# Side-chain swaps in a minibinder for an EthD domain-containing protein

The target is a bacterial EthD domain-containing protein.

Target sequence: MIAIKFCLRRLPALTLSEFQDYWLNQHAPLVRSVAETLGIRRYVQSHALDDDGLTRALAGRGCELPPYDGIAELWYDSAAAVRAAGMTEAGRAAGRLLLADEKRFIDLPNSPIFWVQGHDIISNG

Starting minibinder: NASSEKNKGMRETLLEHLEEVKADPDDPEAVPMAAILLAILKKLNVDGDLDESIRELEEFLERAAQ

A model of the two together, with the target as the first chain:
């Protein structure tokens, strides 16, 4: 399987809570509704935690870039499955719909998006 | 409308695309978009607030099927 990792920064006018609420409660149902059309097999939202203790636990690592507000994962069976969905009129329409909704809460120019292949190094199971 | 406020942004996105379908019905993506919009709006239509939008999409899809 392959996946998109979408590293989200919220629009400047939104609080973290406003961003998280829209993403989970409004955008996620939209993604669910078009998942089959786009070939999405798994959709995961990783919401940034706002915890001082956890933040301090990471502080000594020398990471200087600001954290993202969240990370979306969209998993697909293969690159061929992704291309097949993009070749259909329905797939392109679904993609336009998702992009339009993303513009309502995501600062797209500052939100990296890229393809990954997973390698499980430690598995719980 | 007060019953639609908790889904306000998503509703705006959906209704904007409904208007795009109506404005360019011959777009090859118009029928697939209308089908997607219809499915979603039916799930959101708790108090009948979206009855007119749903009816418009159903009529569009019926005409397109002829």
């Amino acid at each position: 399987m392959i996946a998109i990792k979408f590293c989200l920064r919220r629009l400047p006018a939104l609080t973290l809570s406003e961003f998280q609420d829209y993403w989970l409660n409004q955008h996620a149902p939209l993604v669910r509704s078009v998942a089959e059309t786009l070939g999405i097999r798994r959709y995961v939202q990783s919401h940034a935690l706002d915890d001082d203790g956890l933040t301090r636990a990471l502080a000594g690592r020398g990471c200087e870039l600001p954290p993202y507000d969240g990370i979306a994962e969209l998993w697909y069976d293969s690159a061929a499955a992704v291309r097949a969905a993009g070749m259909t009129e329905a797939g392109r329409a679904a993609g336009r719909l998702l992009l339009a909704d993303e513009k309502r809460f995501i600062d797209l120019p500052n939100s990296p998006i890229f393809w990954v292949q997973g390698h499980d190094i430690i598995s719980n199971g | 409308n007060a019953s639609s406020e908790k889904n306000k942004g998503m509703r705006e996105t959906l209704l904007e695309h409904l208007e795009e379908v109506k404005a360019d019905p011959d777009d090859p993506e118009a029928v697939p978009m209308a089908a997607i919009l219809l499915a979603i709006l039916k799930k959101l239509n708790v108090d009948g607030d979206l009855d007119e939008s749903i009816r418009e999409l159903e009529e569009f899809l019926e005409r397109a099927a002829q």

Every structure and every change in binding described here comes from computation, with nothing measured in the lab.

1. Does Asn7→Leu + Ile36→Met in the binder strengthen or weaken the complex? It weakens the predicted complex, so the starting design remains the incumbent, the best so far. Originally, Asn7 on helix 1 only grazes the target's Asn25 and Gln26, while Ile36 on helix 2 rests against its Ala93 and Ala94. The variant has no reliable bound pose. Flexible methionine may fit those small alanines less neatly, though either swap could be responsible.

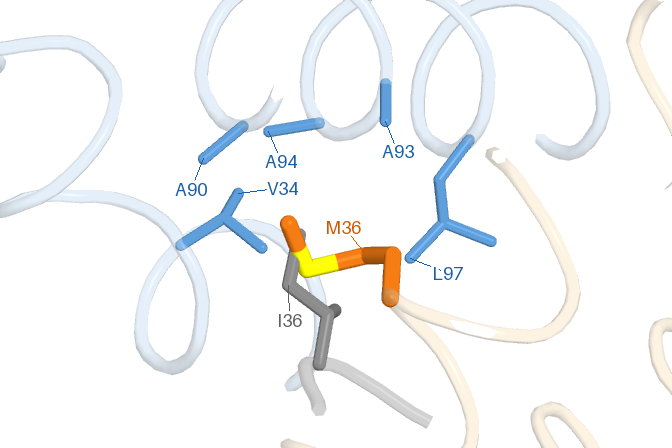
Ile36→Met near target Ala93, Ala94 and Leu97, with the old side chain gray, the new one orange and target residues blue. In every panel, a dashed line is a polar contact in that particular model; some don't hold up in repeat predictions, and the text doesn't count them.

2. Does Pro28→Arg affect how the binder binds? It seems to: predicted binding weakens. Pro28 sits in a binder loop, just brushing target Glu89, and the arginine variant cannot be placed with confidence. The loop may need proline's rigidity, or the added positive charge may be unwelcome near target Arg92.

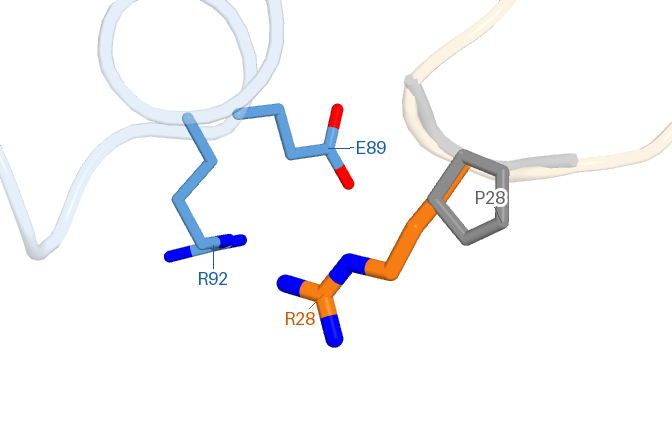
Pro28→Arg laid onto the earlier pose, beside target Glu89 and Arg92.

3. Does Glu12→Gln compromise recognition of the target? Yes, recognition is predicted to suffer. Glu12 on binder helix 1 forms a salt bridge with target Arg104, and no dependable pose emerges after the swap. Glutamine is about the same size but neutral, which suggests that the charge matters.

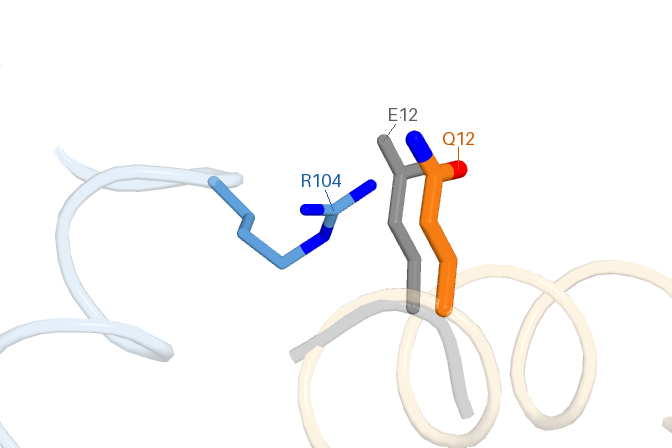
Glu12→Gln laid onto the earlier pose, beside target Arg104.

4. Up, down or flat: where does Glu29→Asp + Ile36→Val send binding? Down, in the prediction. On binder helix 2, Glu29 forms salt bridges with target Arg92 and Arg96, and Ile36 covers target Ala93 and Ala94. Both swaps keep the chemistry but shorten the side chain, so lost reach is a plausible cause. The variant's placement is too uncertain to confirm it.

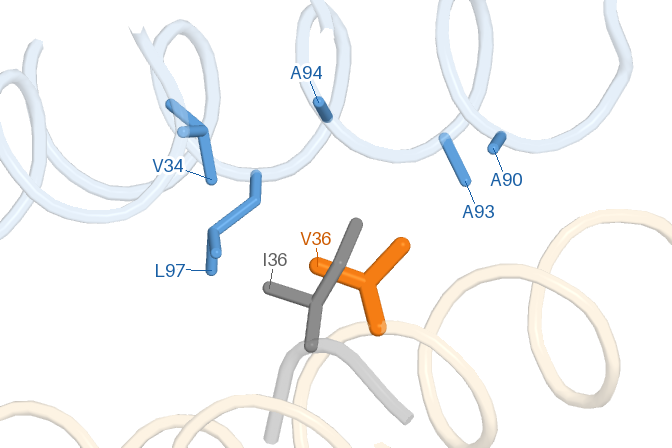
Ile36→Val with target Val34, Ala93, Ala94 and Leu97.

5. Where does Glu29→His + Met33→His stand relative to the incumbent? Far behind in predicted binding. The binder gives up the acid that pairs with target Arg92 and Arg96, along with a methionine lying across target Ala93, Arg96 and Leu97. No convincing pose remains. Histidine is probably a poor substitute for a negative charge or a pliable nonpolar chain, though the two effects cannot be separated.

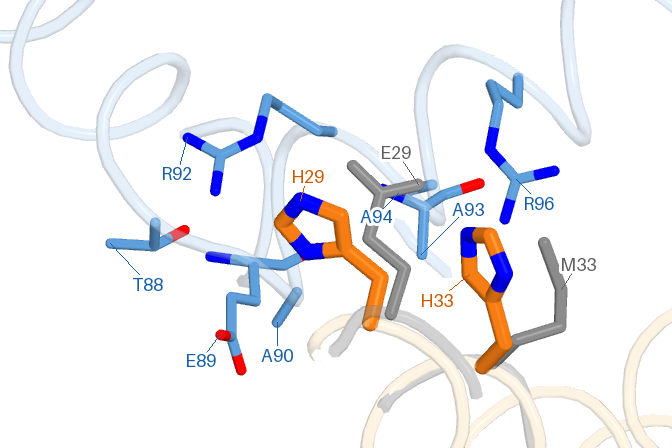
Glu29→His + Met33→His laid onto the earlier pose, near target Arg92, Ala93 and Arg96.

6. Does Met10→Thr + His17→Tyr make the complex stronger or weaker? Weaker, as modelled. On binder helix 1, Met10 leans on target Leu30 and makes a backbone hydrogen bond with target Gln26, while His17 meets target Leu97. The new contacts are uncertain. Threonine may be too short to replace methionine, or tyrosine too bulky for its spot.

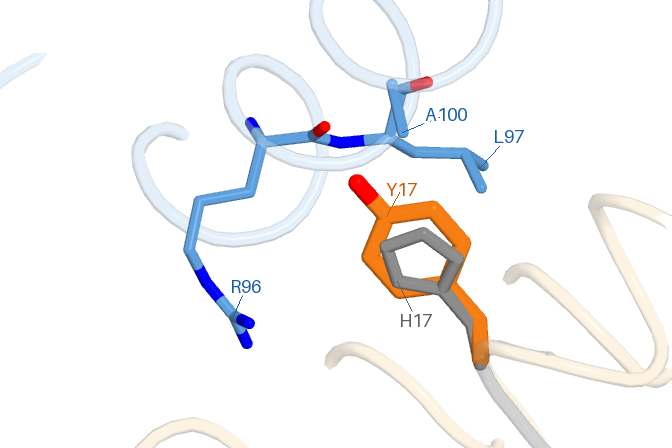
His17→Tyr laid onto the earlier pose, near target Arg96, Leu97 and Ala100.

7. Does Met10→Asp + Pro32→Asn have any effect on binding? Apparently a large one: predicted binding falls sharply. Binder Met10 normally touches target Leu30, and Pro32 on helix 2 sits against target Glu89. The variant finds no trustworthy pose. Placing a charge against leucine is likely to be costly, and losing the proline ring may add to the damage.

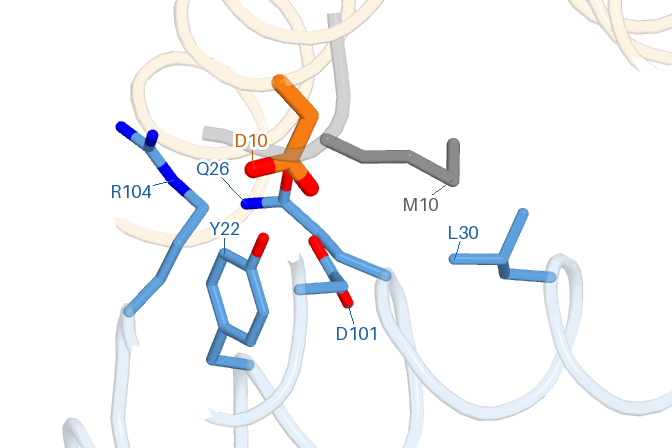
Met10→Asp laid onto the earlier pose, among target Tyr22, Gln26, Leu30 and Asp101.

8. Does Asn7→Thr + Glu56→Gln compromise recognition? No, predicted recognition improves greatly, and this variant becomes the incumbent. Binder Asn7 skims target Asn25 and Gln26, and Thr7 skims only Gln26. Position 56, on binder helix 3, has no consistent target contact before or after. The contacts do not explain the gain, and neither swap can take the credit alone.

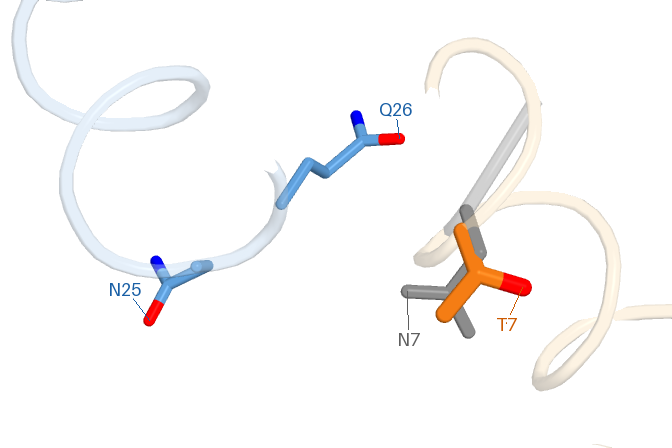
Asn7→Thr beside target Asn25 and Gln26.

9. Is binding up, down or flat with Glu29→Asp alone? Far down, by the computation. In the incumbent, Glu29 lies against target Glu89 and Arg92 and forms salt bridges with Arg92 and Arg96. With aspartate, the binder has no well-defined placement. The shorter chain may hold its charge awkwardly, less able to reach the arginines yet still near the target's acidic Glu89.

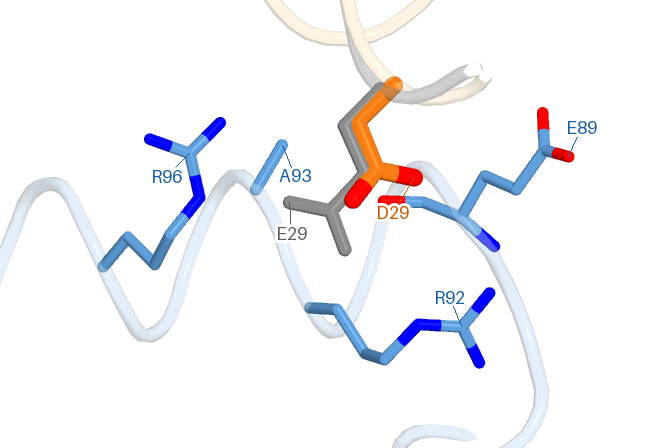
Glu29→Asp laid onto the earlier pose, near target Glu89, Arg92 and Arg96.

10. How does Met10→Leu compare with the incumbent? It is far behind in expected binding. Binder Met10 nestles against target Gln26 and Leu30, with backbone hydrogen bonds to Tyr22 and Gln26. Leu10 instead meets target Pro29, Leu30 and Ser33 in a shifted pose. Binder Thr13 gains a hydrogen bond to target Gln26, and binder His17 picks up target Ala100 and Asp101. However, the backbone bonds from binder Lys6 and Gly9 to target Gln26 disappear, as does Gly9's bond to target Arg104. Unbranched methionine seems to seat helix 1 in a way that branched leucine cannot.

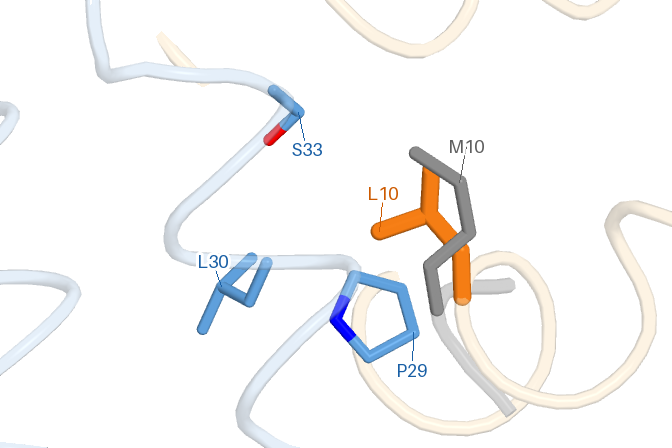
Met10→Leu with the old binder laid onto the new pose, near target Pro29, Leu30 and Ser33.

11. Does Pro32→Ala strengthen or weaken the complex? It is predicted to weaken it greatly. The ring of binder Pro32 presses against target Glu89 and Ala90, whereas the alanine variant cannot be positioned reliably. Alanine offers less surface and a freer backbone, so proline may supply both fit and local shape.

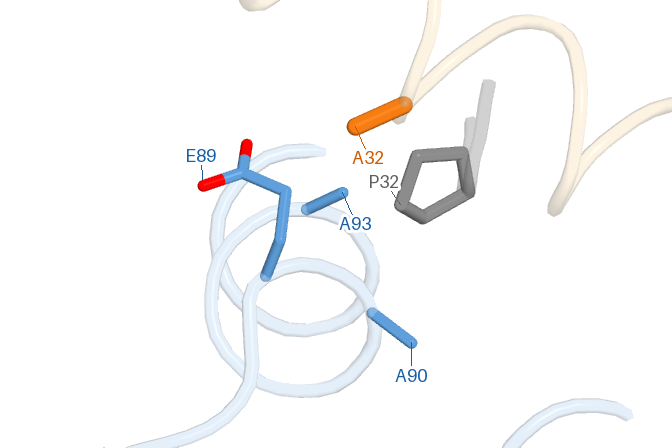
Pro32→Ala with target Glu89, Ala90 and Ala93.

12. Does Gly9→Glu change how the binder binds? It seems to: modelled binding is much weaker. Gly9 on binder helix 1 makes backbone hydrogen bonds with target Gln26 and Arg104, and the variant yields no credible pose. Having no side chain probably lets the helix come close, and glutamate may obstruct that approach despite the arginine nearby.

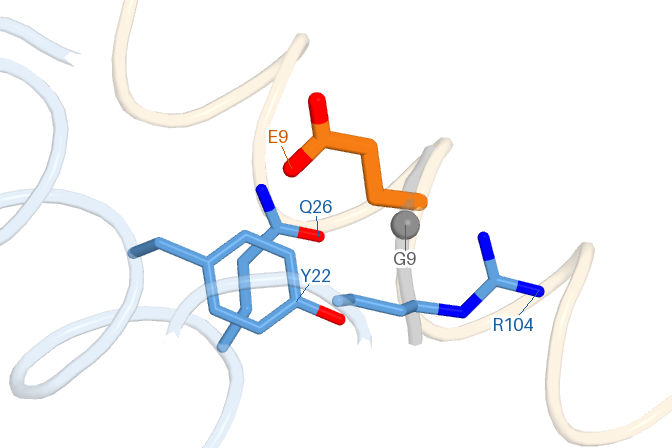
Gly9→Glu laid onto the earlier pose, among target Tyr22, Gln26 and Arg104.

13. Does Glu20→Trp + Glu29→Gly compromise recognition? No, computed recognition improves, and both swaps join the incumbent. On binder helix 1, Trp20 lies against target Arg96 where Glu20 made a salt bridge. Gly29 gives up the bridges to target Arg92 and Arg96 and only brushes Glu89 and Ala93. Binder His17 and Met33 also gain contact with Arg96. Packing around this arginine may more than repay the lost charge pairs, although neither swap is tested alone.

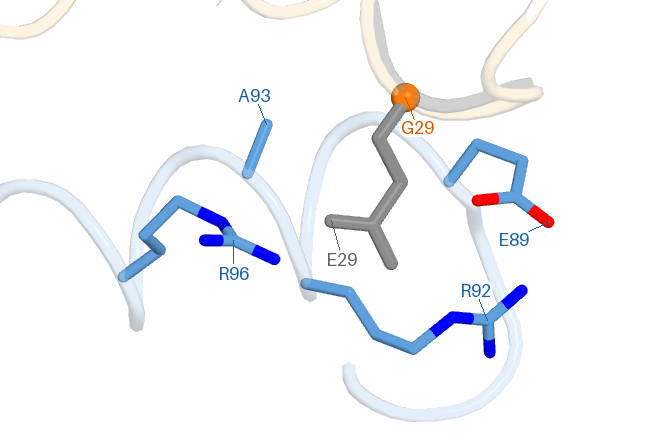
Glu29→Gly near target Glu89, Arg92, Ala93 and Arg96.

14. Up, down or flat: what does Gly9→Pro + Met10→Arg do to binding? Steeply down, according to the prediction. Between them, the original binder residues make backbone hydrogen bonds with target Tyr22, Gln26 and Arg104, and Met10 also covers target Leu30. The variant's pose is unresolved. Proline may distort helix 1, while arginine would bring a charge to a nonpolar contact.

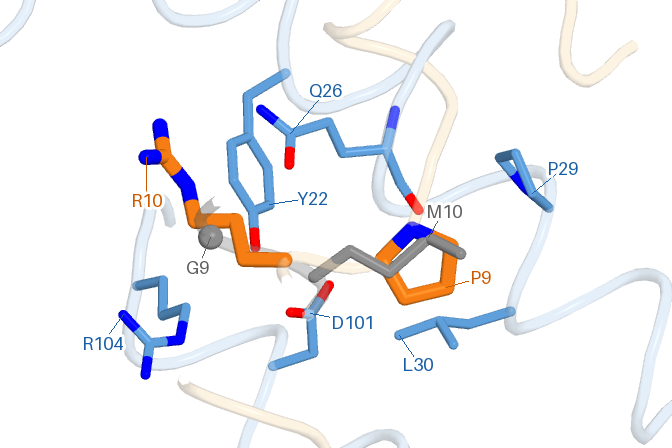
Gly9→Pro + Met10→Arg laid onto the earlier pose, near target Tyr22, Gln26, Leu30 and Arg104.

15. Where does His17→Ala stand against the incumbent? About level in predicted binding, and the swap is not kept. Binder His17 rests on target Arg96 and Leu97, while Ala17 hardly reaches Leu97. Binder Leu37 gains contact with that leucine, which may make up for the missing ring.

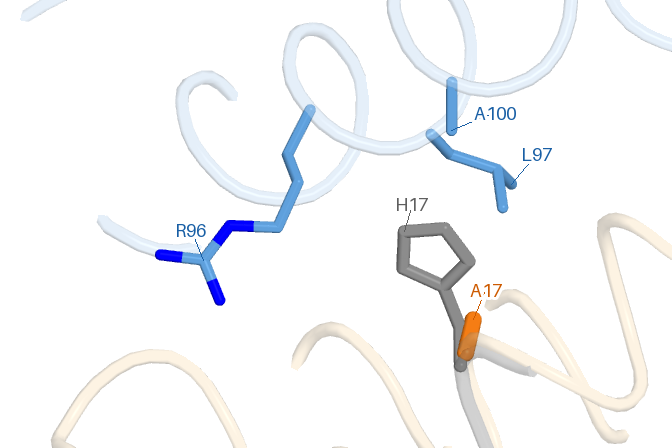
His17→Ala with target Arg96, Leu97 and Ala100.

16. Does Lys6→Asp make the complex stronger or weaker? Stronger, as modelled, so this variant becomes the incumbent. Lys6 on binder helix 1 has a backbone hydrogen bond with target Gln26, which Asp6 only grazes. Binder Thr13 also loses a hydrogen bond to target Arg104. These losses leave the improvement unexplained.

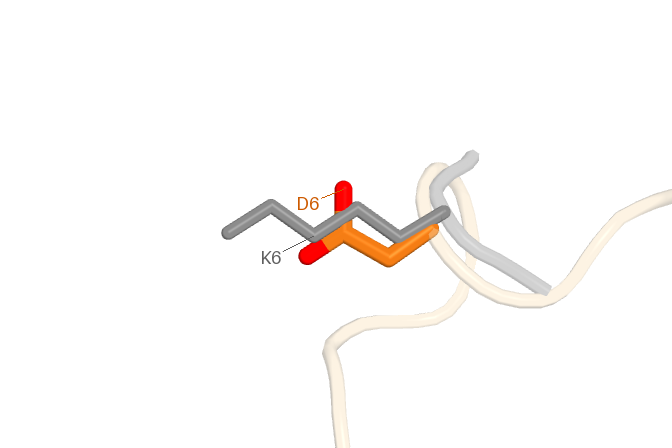
Lys6→Asp, with no target residue close enough to be drawn.

17. Does Leu14→Trp + Ile40→Asp affect binding? It appears to: predicted binding drops a long way. Leu14 on binder helix 1 touches target Leu30 and Leu97, and Ile40 on helix 2 touches target Leu30 and Ser33. No reliable arrangement survives the swaps. Tryptophan may overfill this largely nonpolar patch, and aspartate may pay a price for shedding water there.

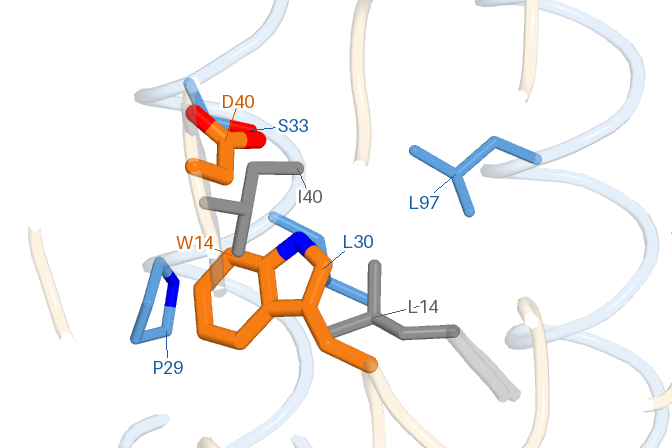
Leu14→Trp + Ile40→Asp near target Pro29, Leu30, Ser33 and Leu97.

18. Does Glu12→Gln compromise recognition when made in the current incumbent? Yes, predicted recognition declines. Binder Gln12 still lies against target Arg104, but a hydrogen bond replaces the salt bridge. Binder Gly9 also loses its backbone bond to target Gln26, and binder Leu14 and Ile40 lose contact with target Leu30. The charge pair may help hold the wider interface in place.

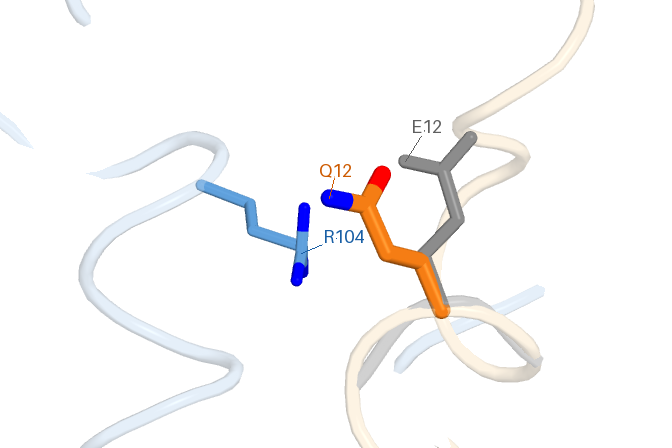
Glu12→Gln beside target Arg104.

The best design overall is variant 16, which carries Lys6→Asp + Asn7→Thr + Glu20→Trp + Glu29→Gly + Glu56→Gln. Its interface is confidently modelled, and its predicted binding is far better than that of the starting design.

Final sequence: NASSEDTKGMRETLLEHLEWVKADPDDPGAVPMAAILLAILKKLNVDGDLDESIRQLEEFLERAAQ

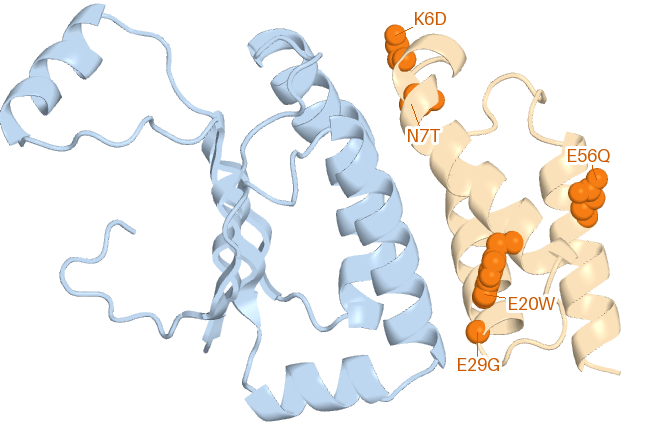
The whole final complex, with the target pale blue, the binder pale orange and side chains that differ from the start shown as orange spheres.

The predictions favor a binder that lays two helices over the target's nonpolar Leu30, Ala93, Ala94 and Leu97. On binder helix 1, they favor tiny Gly9 and unbranched Met10 beside target Gln26, and a negative charge at position 12 for target Arg104. In the final model, binder Glu16 also pairs with that arginine, and Thr13 hydrogen-bonds to target Asp101. On helix 2, they favor Pro32 against target Glu89 and Ala90. Medium-sized nonpolar residues appear to suit binder positions 14, 33, 36 and 40, though these were changed only in paired swaps.

Around target Arg96 there is more freedom: binder Trp20 with Gly29 is preferred to the original glutamates, and position 17 tolerates alanine. The predictions also favor Asp6, and Thr7 together with Gln56, for reasons the contacts do not reveal. They argue against charges on the nonpolar patch, bulk at position 9, and several swaps that look conservative: leucine at 10, glutamine at 12 and aspartate at 29.